The starting design is an antibody Fv that sits across a mostly helical patch of its target, a DUF4476 domain-containing protein from Methylobacterium, of which the sequence may be a single domain. All structures here are computed, and every effect on binding comes from calculation rather than experiment.

Target: MAHYIKVVDGVVAVEQGGPDHLSKEEICGADAMQFVKAPPAVQAGFVQQSDGSFAPPPPPPAVANPTITSKADLFRRCTDQEAEAIEAALAAQPVRKRRLFETAQYISSDDPDFADLRAAAVKMFGADRAGELLAAS

Starting design: VH: QVQLQQSGAELVKPGASVKLSCKASGYTFTNYYMYWVKQRPGQGLEWIGEIITSNGGTNFNEKFKSKATLTVDKSSSTAYMQLSSLTSEDSAVYYCTRFGLEMYWGQGTLVTVSA VL: DIQMTQSPASLSVSVGETVTITCRASENVRKLLAWYQQKQGKSPQLLVYAASYLKDGVPSRFSGSGSGTQYSLKINSLQSEDFGSYYCQHFLFDPVTFGGGTKLEIK

Folding the sequences together gives this model.
Amino acid sequence: MAHYIKVVDGVVAVEQGGPDHLSKEEICGADAMQFVKAPPAVQAGFVQQSDGSFAPPPPPPAVANPTITSKADLFRRCTDQEAEAIEAALAAQPVRKRRLFETAQYISSDDPDFADLRAAAVKMFGADRAGELLAAS
Amino acid sequence: QVQLQQSGAELVKPGASVKLSCKASGYTFTNYYMYWVKQRPGQGLEWIGEIITSNGGTNFNEKFKSKATLTVDKSSSTAYMQLSSLTSEDSAVYYCTRFGLEMYWGQGTLVTVSA
Amino acid sequence: DIQMTQSPASLSVSVGETVTITCRASENVRKLLAWYQQKQGKSPQLLVYAASYLKDGVPSRFSGSGSGTQYSLKINSLQSEDFGSYYCQHFLFDPVTFGGGTKLEIK
Repeated sequence: MAHYIKVVDGVVAVEQGGPDHLSKEEICGADAMQFVKAPPAVQAGFVQQSDGSFAPPPPPPAVANPTITSKADLFRRCTDQEAEAIEAALAAQPVRKRRLFETAQYISSDDPDFADLRAAAVKMFGADRAGELLAAS
Repeated sequence: QVQLQQSGAELVKPGASVKLSCKASGYTFTNYYMYWVKQRPGQGLEWIGEIITSNGGTNFNEKFKSKATLTVDKSSSTAYMQLSSLTSEDSAVYYCTRFGLEMYWGQGTLVTVSA
Repeated sequence: DIQMTQSPASLSVSVGETVTITCRASENVRKLLAWYQQKQGKSPQLLVYAASYLKDGVPSRFSGSGSGTQYSLKINSLQSEDFGSYYCQHFLFDPVTFGGGTKLEIK
């Protein structure tokens, strides 16, 4: 059994197979020059590696549920100094971001409107302390 | 306790490069950004730039973008600054400092550029 | 960049006197301002962060105040160990910048 593949953008797009006595042109047709011989284990969807081999696509990244933090618990967890630093950083933000934060009761870890706040907390308080402040509640 | 131990004094010729080190202890190295600061004798302090120790991302004072290169080795909890194309204007004490609400400073490394 | 203008550049005073060092920012730094003491041959040491919060272990004779563009460090009843240089620094956004320093000399 001859096995041929067509690779598009580093991914196996088409598989073709047939008896060994048939030519590549007889199996793949007019587009045969776009096909290459491959082991039967190489399937559509496999990704070309730097060494020229083909491997199954990596599994999708695991999607964790977002962490939800109540804004009240955020400030209950803060020292007075940390709360002052958060308020100063917010005051330096554009009005829209300030209003979104002021009106929110909760902060989600996957919300892009709070990404800058999360980054600022990590930078100012360190990753462990920022994680404590923004832990689920 | 947080400690930042910097490498020893350097005497170098103009046009050369030097690589300074800053070994951190007493905390999780990748949890905080590292800043670098220059102080020339009898003068004030200038921020050179920062490195995100967890991923190597950097940001520089425009004045130092072509002068300084910042790197980290997470396995040894050590930050590095390389200074290139040295001139007499680069003669200074250089500090690493762990950025945060309360900053912690290394002891400084004296770099002297002399013909 | 935010410019930090610190005054005075130097000051000669006696033990027991009270001094005030000022720092003016070219823009509102929203109390994200620190004060440092640096003794000869030593690294800067944090005294005050977030304009008015004393670092643990700093004597209560030190105090910081201010808002907007005007900030002050006050040292009450000056002690002989307080001589050295003092710097303000904002950390509102990059680049962080420092004041030019105040050299405090004890008579």

Numbering runs sequentially along each chain. Binder residues carry the label VH or VL, and unlabelled residues belong to the target.

Target Lys123 is surrounded by the binder. VH Glu50 and VL Asp94 form salt bridges with it, VH Tyr35 gives it a hydrogen bond, and VH Tyr33 and VH Phe99 lie against it. Next door, Met124 meets VH Phe99, VH Leu101 and VL Phe91. CDR-H1 follows the target from Phe125 to Asp128, while VL covers the helical stretch from Gln81 to Ala92. Each design is compared with the template, meaning the best design so far.

## Design 1: VH 33

What happens with aspartate in place of VH Tyr33, in CDR-H1?

Prediction: Computed binding goes down sharply. The tyrosine rests against Lys123, whereas the variant cannot be placed reliably on the target. An acid might seem a natural partner for lysine, but this lysine already has acidic partners, and the ring probably supplies a surface for its long carbon chain that aspartate cannot. The template stays.

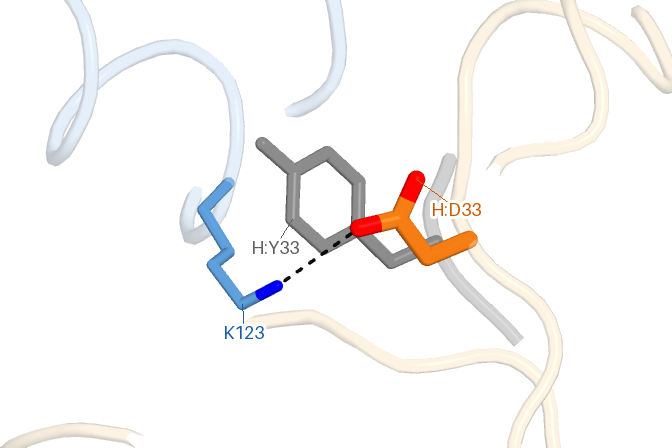
Aspartate in place of VH Tyr33 near target Lys123, with the old side chain gray, the new one orange and target residues blue. Each close-up shows one of several predicted models, with close polar atoms joined by dashes; some don't hold up in repeat predictions, and the text doesn't count them.

## Design 2: VH 31

How does leucine fare in place of VH Asn31, also in CDR-H1?

Prediction: It comes out far behind in the prediction. The asparagine lies against Ala127, shares a backbone hydrogen bond with it, and also hydrogen bonds to Asp128. With leucine, the modelled arrangement becomes uncertain. A bulky, greasy side chain may be a poor neighbour for the charged Asp128. The replacement is dropped.

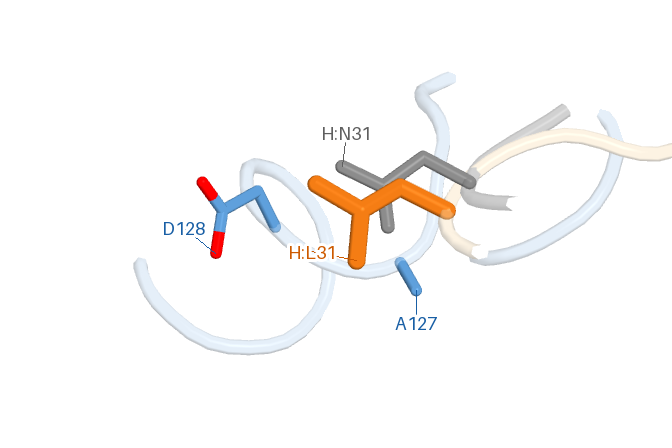
Leucine in place of VH Asn31, with target Ala127 and Asp128.

## Design 3: VH 33 and 50

What follows from serine in place of VH Tyr33, together with isoleucine in place of VH Glu50 in CDR-H2?

Prediction: The pair is expected to hurt badly. Both original residues engage Lys123, one through its ring and one through a salt bridge. Serine is too small to offer the same cover and isoleucine has no charge, so either could be responsible. No dependable binding geometry emerges, and neither is kept.

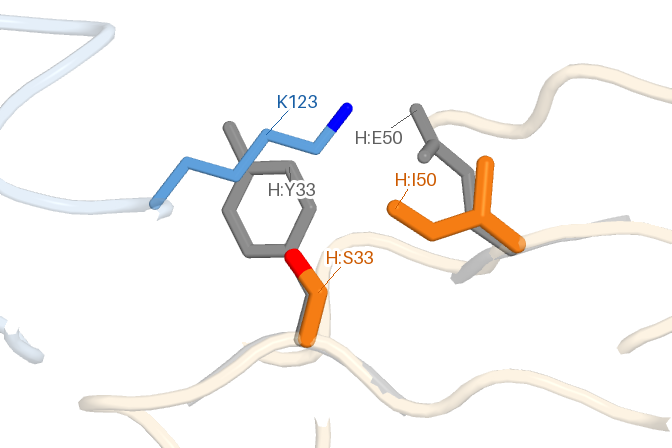
Serine in place of VH Tyr33 and isoleucine in place of VH Glu50, laid onto the template's pose beside target Lys123.

## Design 4: VH 31 and VL 92

What if leucine in place of VH Asn31 comes with arginine in place of VL Leu92, in CDR-L3?

Prediction: This design is predicted to bind much more weakly. VL Leu92 only grazes Ala92 in the template, and the variant's contacts are too uncertain to read. Leucine at VH 31 was damaging alone, so little can be said of the arginine except that it brings no rescue. Both are set aside.

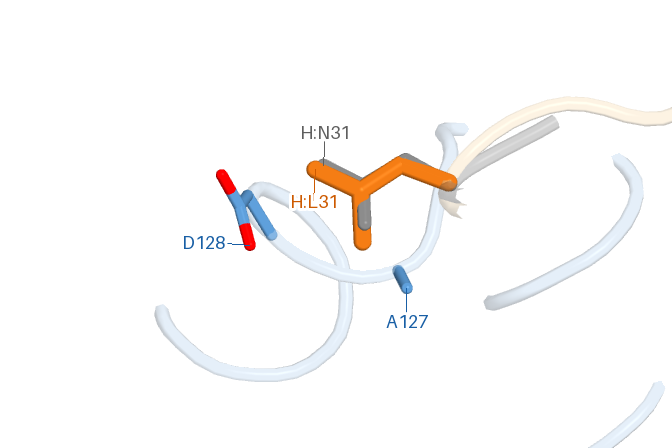
Leucine in place of VH Asn31, laid onto the template's pose near target Ala127 and Asp128.

## Design 5: VH 31 and VL 92

And aspartate in place of VH Asn31, with glutamine in place of VL Leu92?

Prediction: The predicted effect is strongly negative. Aspartate keeps the shape of asparagine but would bring a negative charge near Asp128, while glutamine puts a polar group where leucine brushed Ala92. With no trustworthy model of the complex, the loss cannot be pinned on either replacement. The template is unchanged.

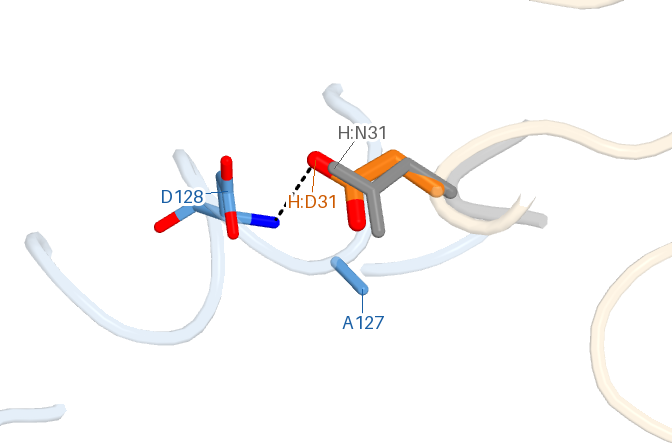
Aspartate in place of VH Asn31, with target Ala127 and Asp128.

## Design 6: VL 32

What does isoleucine do in place of VL Leu32, in CDR-L1?

Prediction: Computed binding stays about level. Leucine touches Ala88, and isoleucine reaches Ala85 as well, but the binder shifts and VL Phe91 loses hold of Met124. Both side chains suit the small nonpolar alanines, and the gain and loss may simply cancel. Leucine remains.

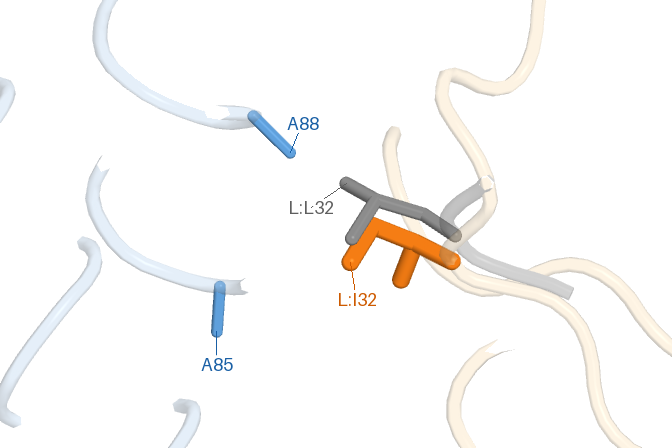
Isoleucine in place of VL Leu32, with target Ala85 and Ala88.

## Design 7: VH 32

What is the effect of phenylalanine in place of VH Tyr32, in CDR-H1?

Prediction: It is expected to help. Either ring lies against Phe125 and the loop residue Gly126, so the hydroxyl appears unnecessary on this largely nonpolar surface. Elsewhere, VL Tyr53 gains a hydrogen bond to Glu84, though the local contacts do not explain why. This design becomes the template.

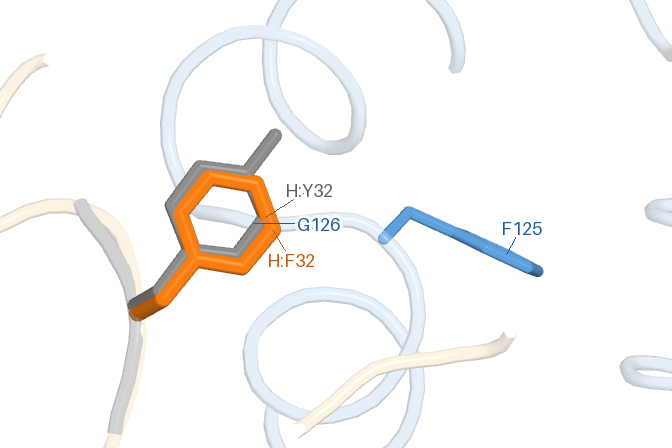
Phenylalanine in place of VH Tyr32, with target Phe125 and Gly126.

## Design 8: VH 102 and VL 30

What comes of glutamine in place of VH Glu102 in CDR-H3, plus tyrosine in place of VL Arg30 in CDR-L1?

Prediction: The pair comes out ahead in the prediction. In the current template the arginine touches Ala88 and Ala91, and tyrosine extends that contact to Ala92. A flat ring plausibly suits this alanine-rich surface better than a charged side chain. Neither residue at VH 102 holds steadily to the target, though removing a charge could matter indirectly, so the credit cannot be divided.

The binder also shifts, with VH Leu101 losing its packing against Met124 and Phe125, and VL Phe91 its contact with Met124. Both replacements are carried forward.

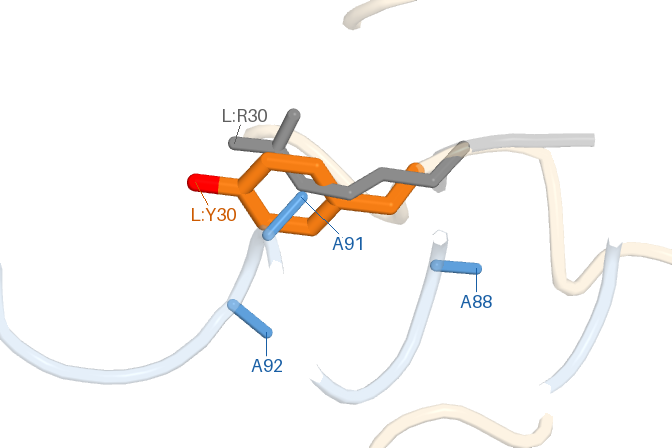
Tyrosine in place of VL Arg30, with target Ala88, Ala91 and Ala92.

## Design 9: VH 35

How does lysine fare in place of VH Tyr35, in CDR-H1?

Prediction: It is expected to hurt severely. The tyrosine both cradles Lys123 and hydrogen bonds to it, and without it the binder has no clearly defined position. Losing the ring and adding a positive charge beside the target's own lysine are both likely causes. Tyrosine stays.

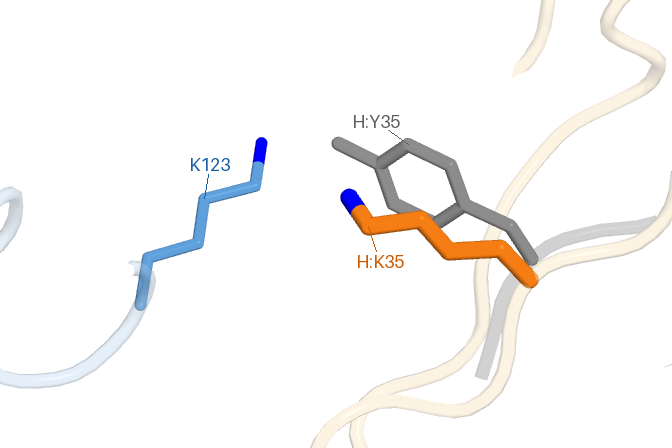
Lysine in place of VH Tyr35, laid onto the template's pose beside target Lys123.

## Design 10: VH 31

What about methionine in place of VH Asn31?

Prediction: Computed binding goes down steeply. Like asparagine in this template, methionine touches Ala127 and Asp128 and makes the backbone hydrogen bond to Ala127, but the hydrogen bond to Asp128 disappears. That loss need not be the cause. Taken with leucine, the result suggests that this spot dislikes large nonpolar side chains. Asparagine is retained.

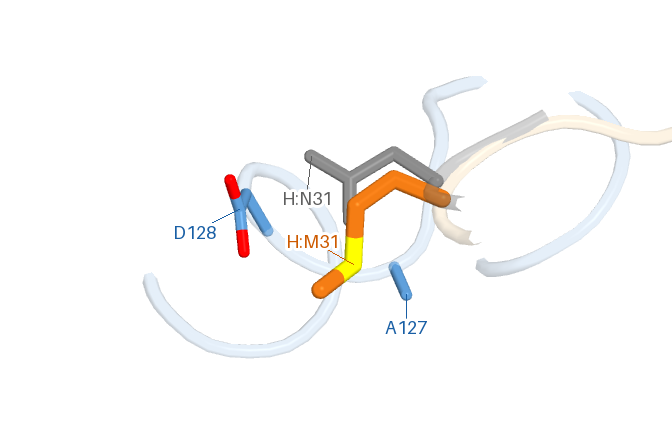
Methionine in place of VH Asn31, with target Ala127 and Asp128.

## Design 11: VL 52 and 91

What happens with lysine in place of VL Ser52 in CDR-L2, and tyrosine in place of VL Phe91 in CDR-L3?

Prediction: This design is predicted to bind more tightly. Neither old residue has a lasting target contact in the current template. The long, positive lysine reaches Glu84 to form a salt bridge, and the tyrosine settles against Met124. VH Phe99 and VH Leu101 also regain contact with Met124. Charge pairing and fuller enclosure of the methionine could each contribute, but they are not tested separately. Both replacements join the template.

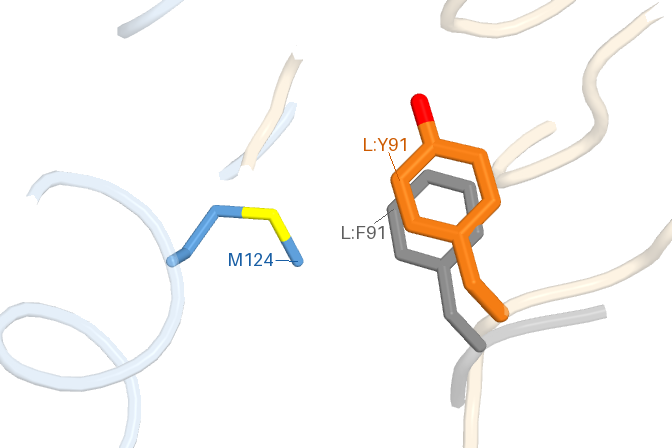
Tyrosine in place of VL Phe91, with target Met124.

## Design 12: VH 99

What does tyrosine do in place of VH Phe99, in CDR-H3?

Prediction: The predicted effect is roughly neutral. Both rings lie against Lys123 and Met124, and VL Leu32 picks up a contact with Met124. The hydroxyl seems to be accommodated without finding a partner on the target. The template keeps phenylalanine.

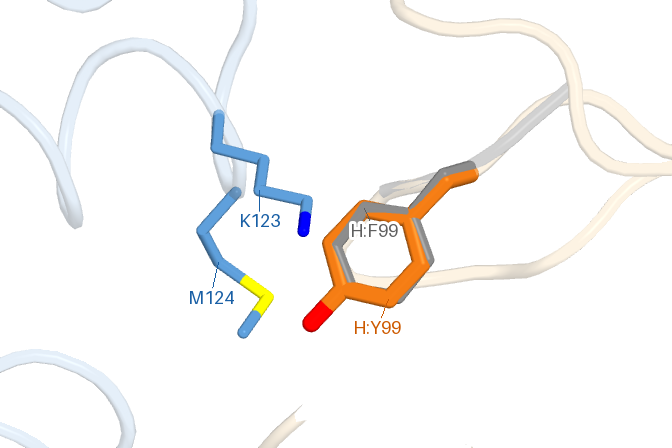
Tyrosine in place of VH Phe99, with target Lys123 and Met124.

## Design 13: VH 99 and VL 53

What follows from leucine in place of VH Phe99, with glycine in place of VL Tyr53 in CDR-L2?

Prediction: The design falls far behind in the prediction. Leucine leaves Met124 and only skims Lys123. Glycine gives up the tyrosine's contact with Gln81 and Glu84, including the hydrogen bond to Glu84. Beyond these sites, VH Tyr35 lets go of Lys123 and the salt bridge from VL Lys52 breaks, while VH Leu101 gains contact with Phe125. The rings may support their neighbours as well as touch the target, though their separate importance is unknown. Neither replacement is kept.

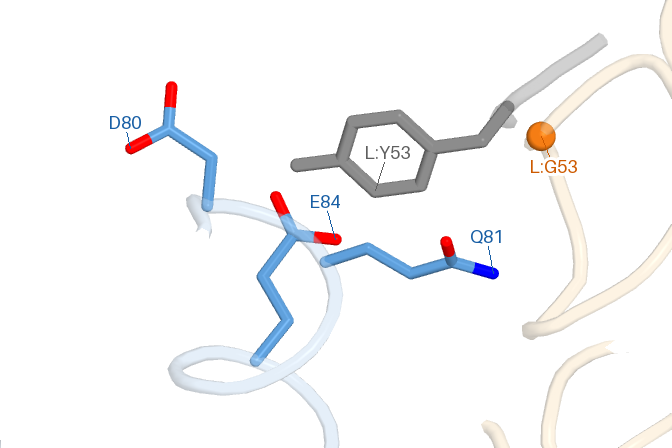
Glycine in place of VL Tyr53, with target Asp80, Gln81 and Glu84.

## Design 14: VH 31

How does glycine fare in place of VH Asn31?

Prediction: Computed binding hardly moves. The backbone hydrogen bond to Ala127 survives, while the packing against Ala127 and Asp128 and the hydrogen bond to Asp128 vanish. The asparagine side chain thus appears dispensable, which suggests that leucine and methionine suffer from what they add rather than what they remove. The template stays.

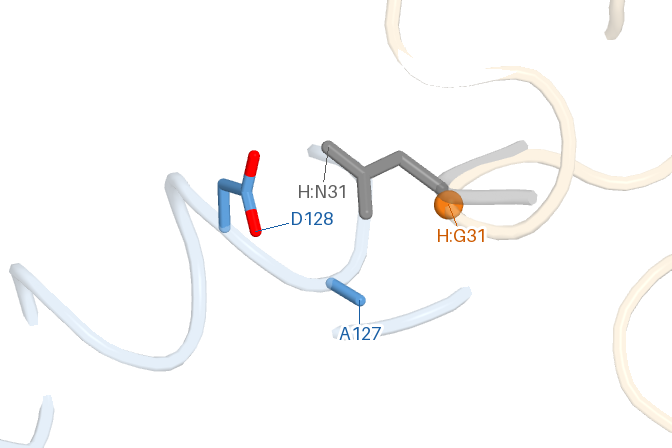
Glycine in place of VH Asn31, with target Ala127 and Asp128.

## Design 15: VH 31 and 101

What comes of serine in place of VH Asn31, plus methionine in place of VH Leu101 in CDR-H3?

Prediction: The pair comes out about even in the prediction. Serine, small and polar, keeps the hydrogen bonds to Ala127 and Asp128 but loses the packing. Methionine preserves leucine's contacts with Gln81 and Met124, including the backbone hydrogen bond to Met124, and its flexible chain also reaches Glu82 and Phe125. Meanwhile VL Leu32 loses a contact it has in this template with Ala85. The wider reach brings no net predicted gain, and neither replacement is adopted.

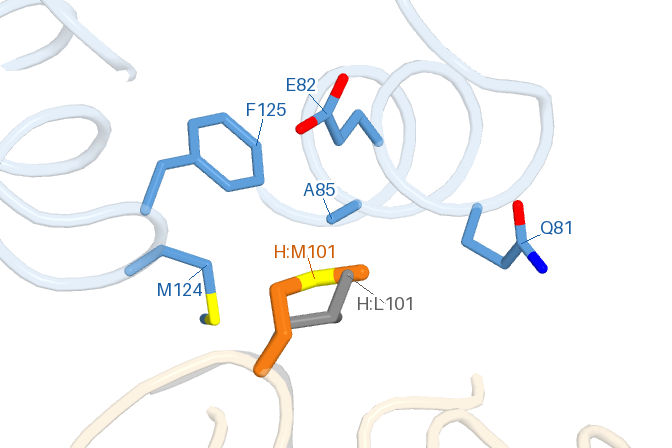
Methionine in place of VH Leu101, with target Gln81, Glu82, Ala85, Met124 and Phe125.

## Design 16: VH 31 and VL 30

What is the effect of aspartate in place of VH Asn31, with serine in place of VL Tyr30?

Prediction: Binding is expected to be much the same. Aspartate keeps the backbone hydrogen bond to Ala127 and touches Asp128, but trades the hydrogen bond there for a close approach of like charges. Serine retains only Ala88 of the tyrosine's alanine contacts, and VL Tyr53 loses its hydrogen bond to Glu84. These contacts do not explain the level result. It does suggest that aspartate can be tolerated in some settings, despite Design 5, and that the ring at VL 30 is not essential. The template is unchanged.

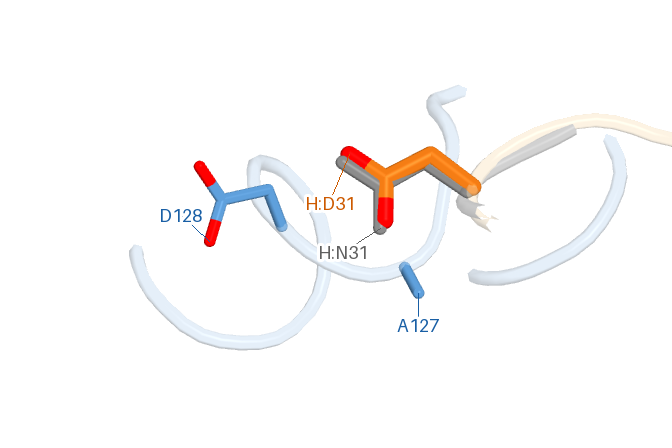
Aspartate in place of VH Asn31, with target Ala127 and Asp128.

## Overall result

The best is Design 11, which is predicted to bind far more tightly than the starting design and has a confidently modelled interface. It carries phenylalanine in place of VH Tyr32, glutamine in place of VH Glu102, tyrosine in place of VL Arg30, lysine in place of VL Ser52 and tyrosine in place of VL Phe91.

Sequence: VH: QVQLQQSGAELVKPGASVKLSCKASGYTFTNFYMYWVKQRPGQGLEWIGEIITSNGGTNFNEKFKSKATLTVDKSSSTAYMQLSSLTSEDSAVYYCTRFGLQMYWGQGTLVTVSA VL: DIQMTQSPASLSVSVGETVTITCRASENVYKLLAWYQQKQGKSPQLLVYAAKYLKDGVPSRFSGSGSGTQYSLKINSLQSEDFGSYYCQHYLFDPVTFGGGTKLEIK

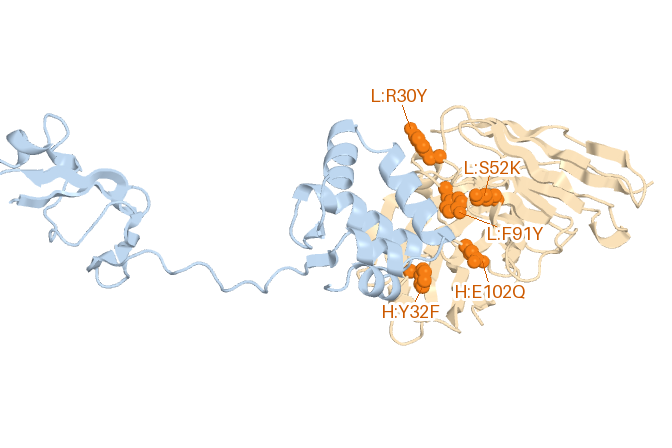
The whole final complex, with the target pale blue, the binder pale orange and side chains that differ from the start as orange spheres.

## What the target wants

The predictions favor enclosing Lys123 with rings and acids: tyrosines at VH 33 and 35, phenylalanine or tyrosine at VH 99, and the salt bridges from VH Glu50 and VL Asp94. For Met124 they favor nonpolar and aromatic cover from VH 99, VL Tyr91 and leucine or methionine at VH 101. Phenylalanine at VH 32 suits Phe125 and Gly126.

On the VL side, the favored design meets Gln81 and Glu84 with VL Tyr53 and pairs Glu84 with VL Lys52. It covers the alanines with leucine at VL 32, where isoleucine also serves, and tyrosine at VL 30, which appears more negotiable. At VH 31, the predictions favor a small or compact polar residue that keeps the backbone bond to Ala127.

They argue against leucine or methionine at VH 31, against trading the tyrosines around Lys123 for charged residues, and against removing the rings at VH 99 and VL 53 together.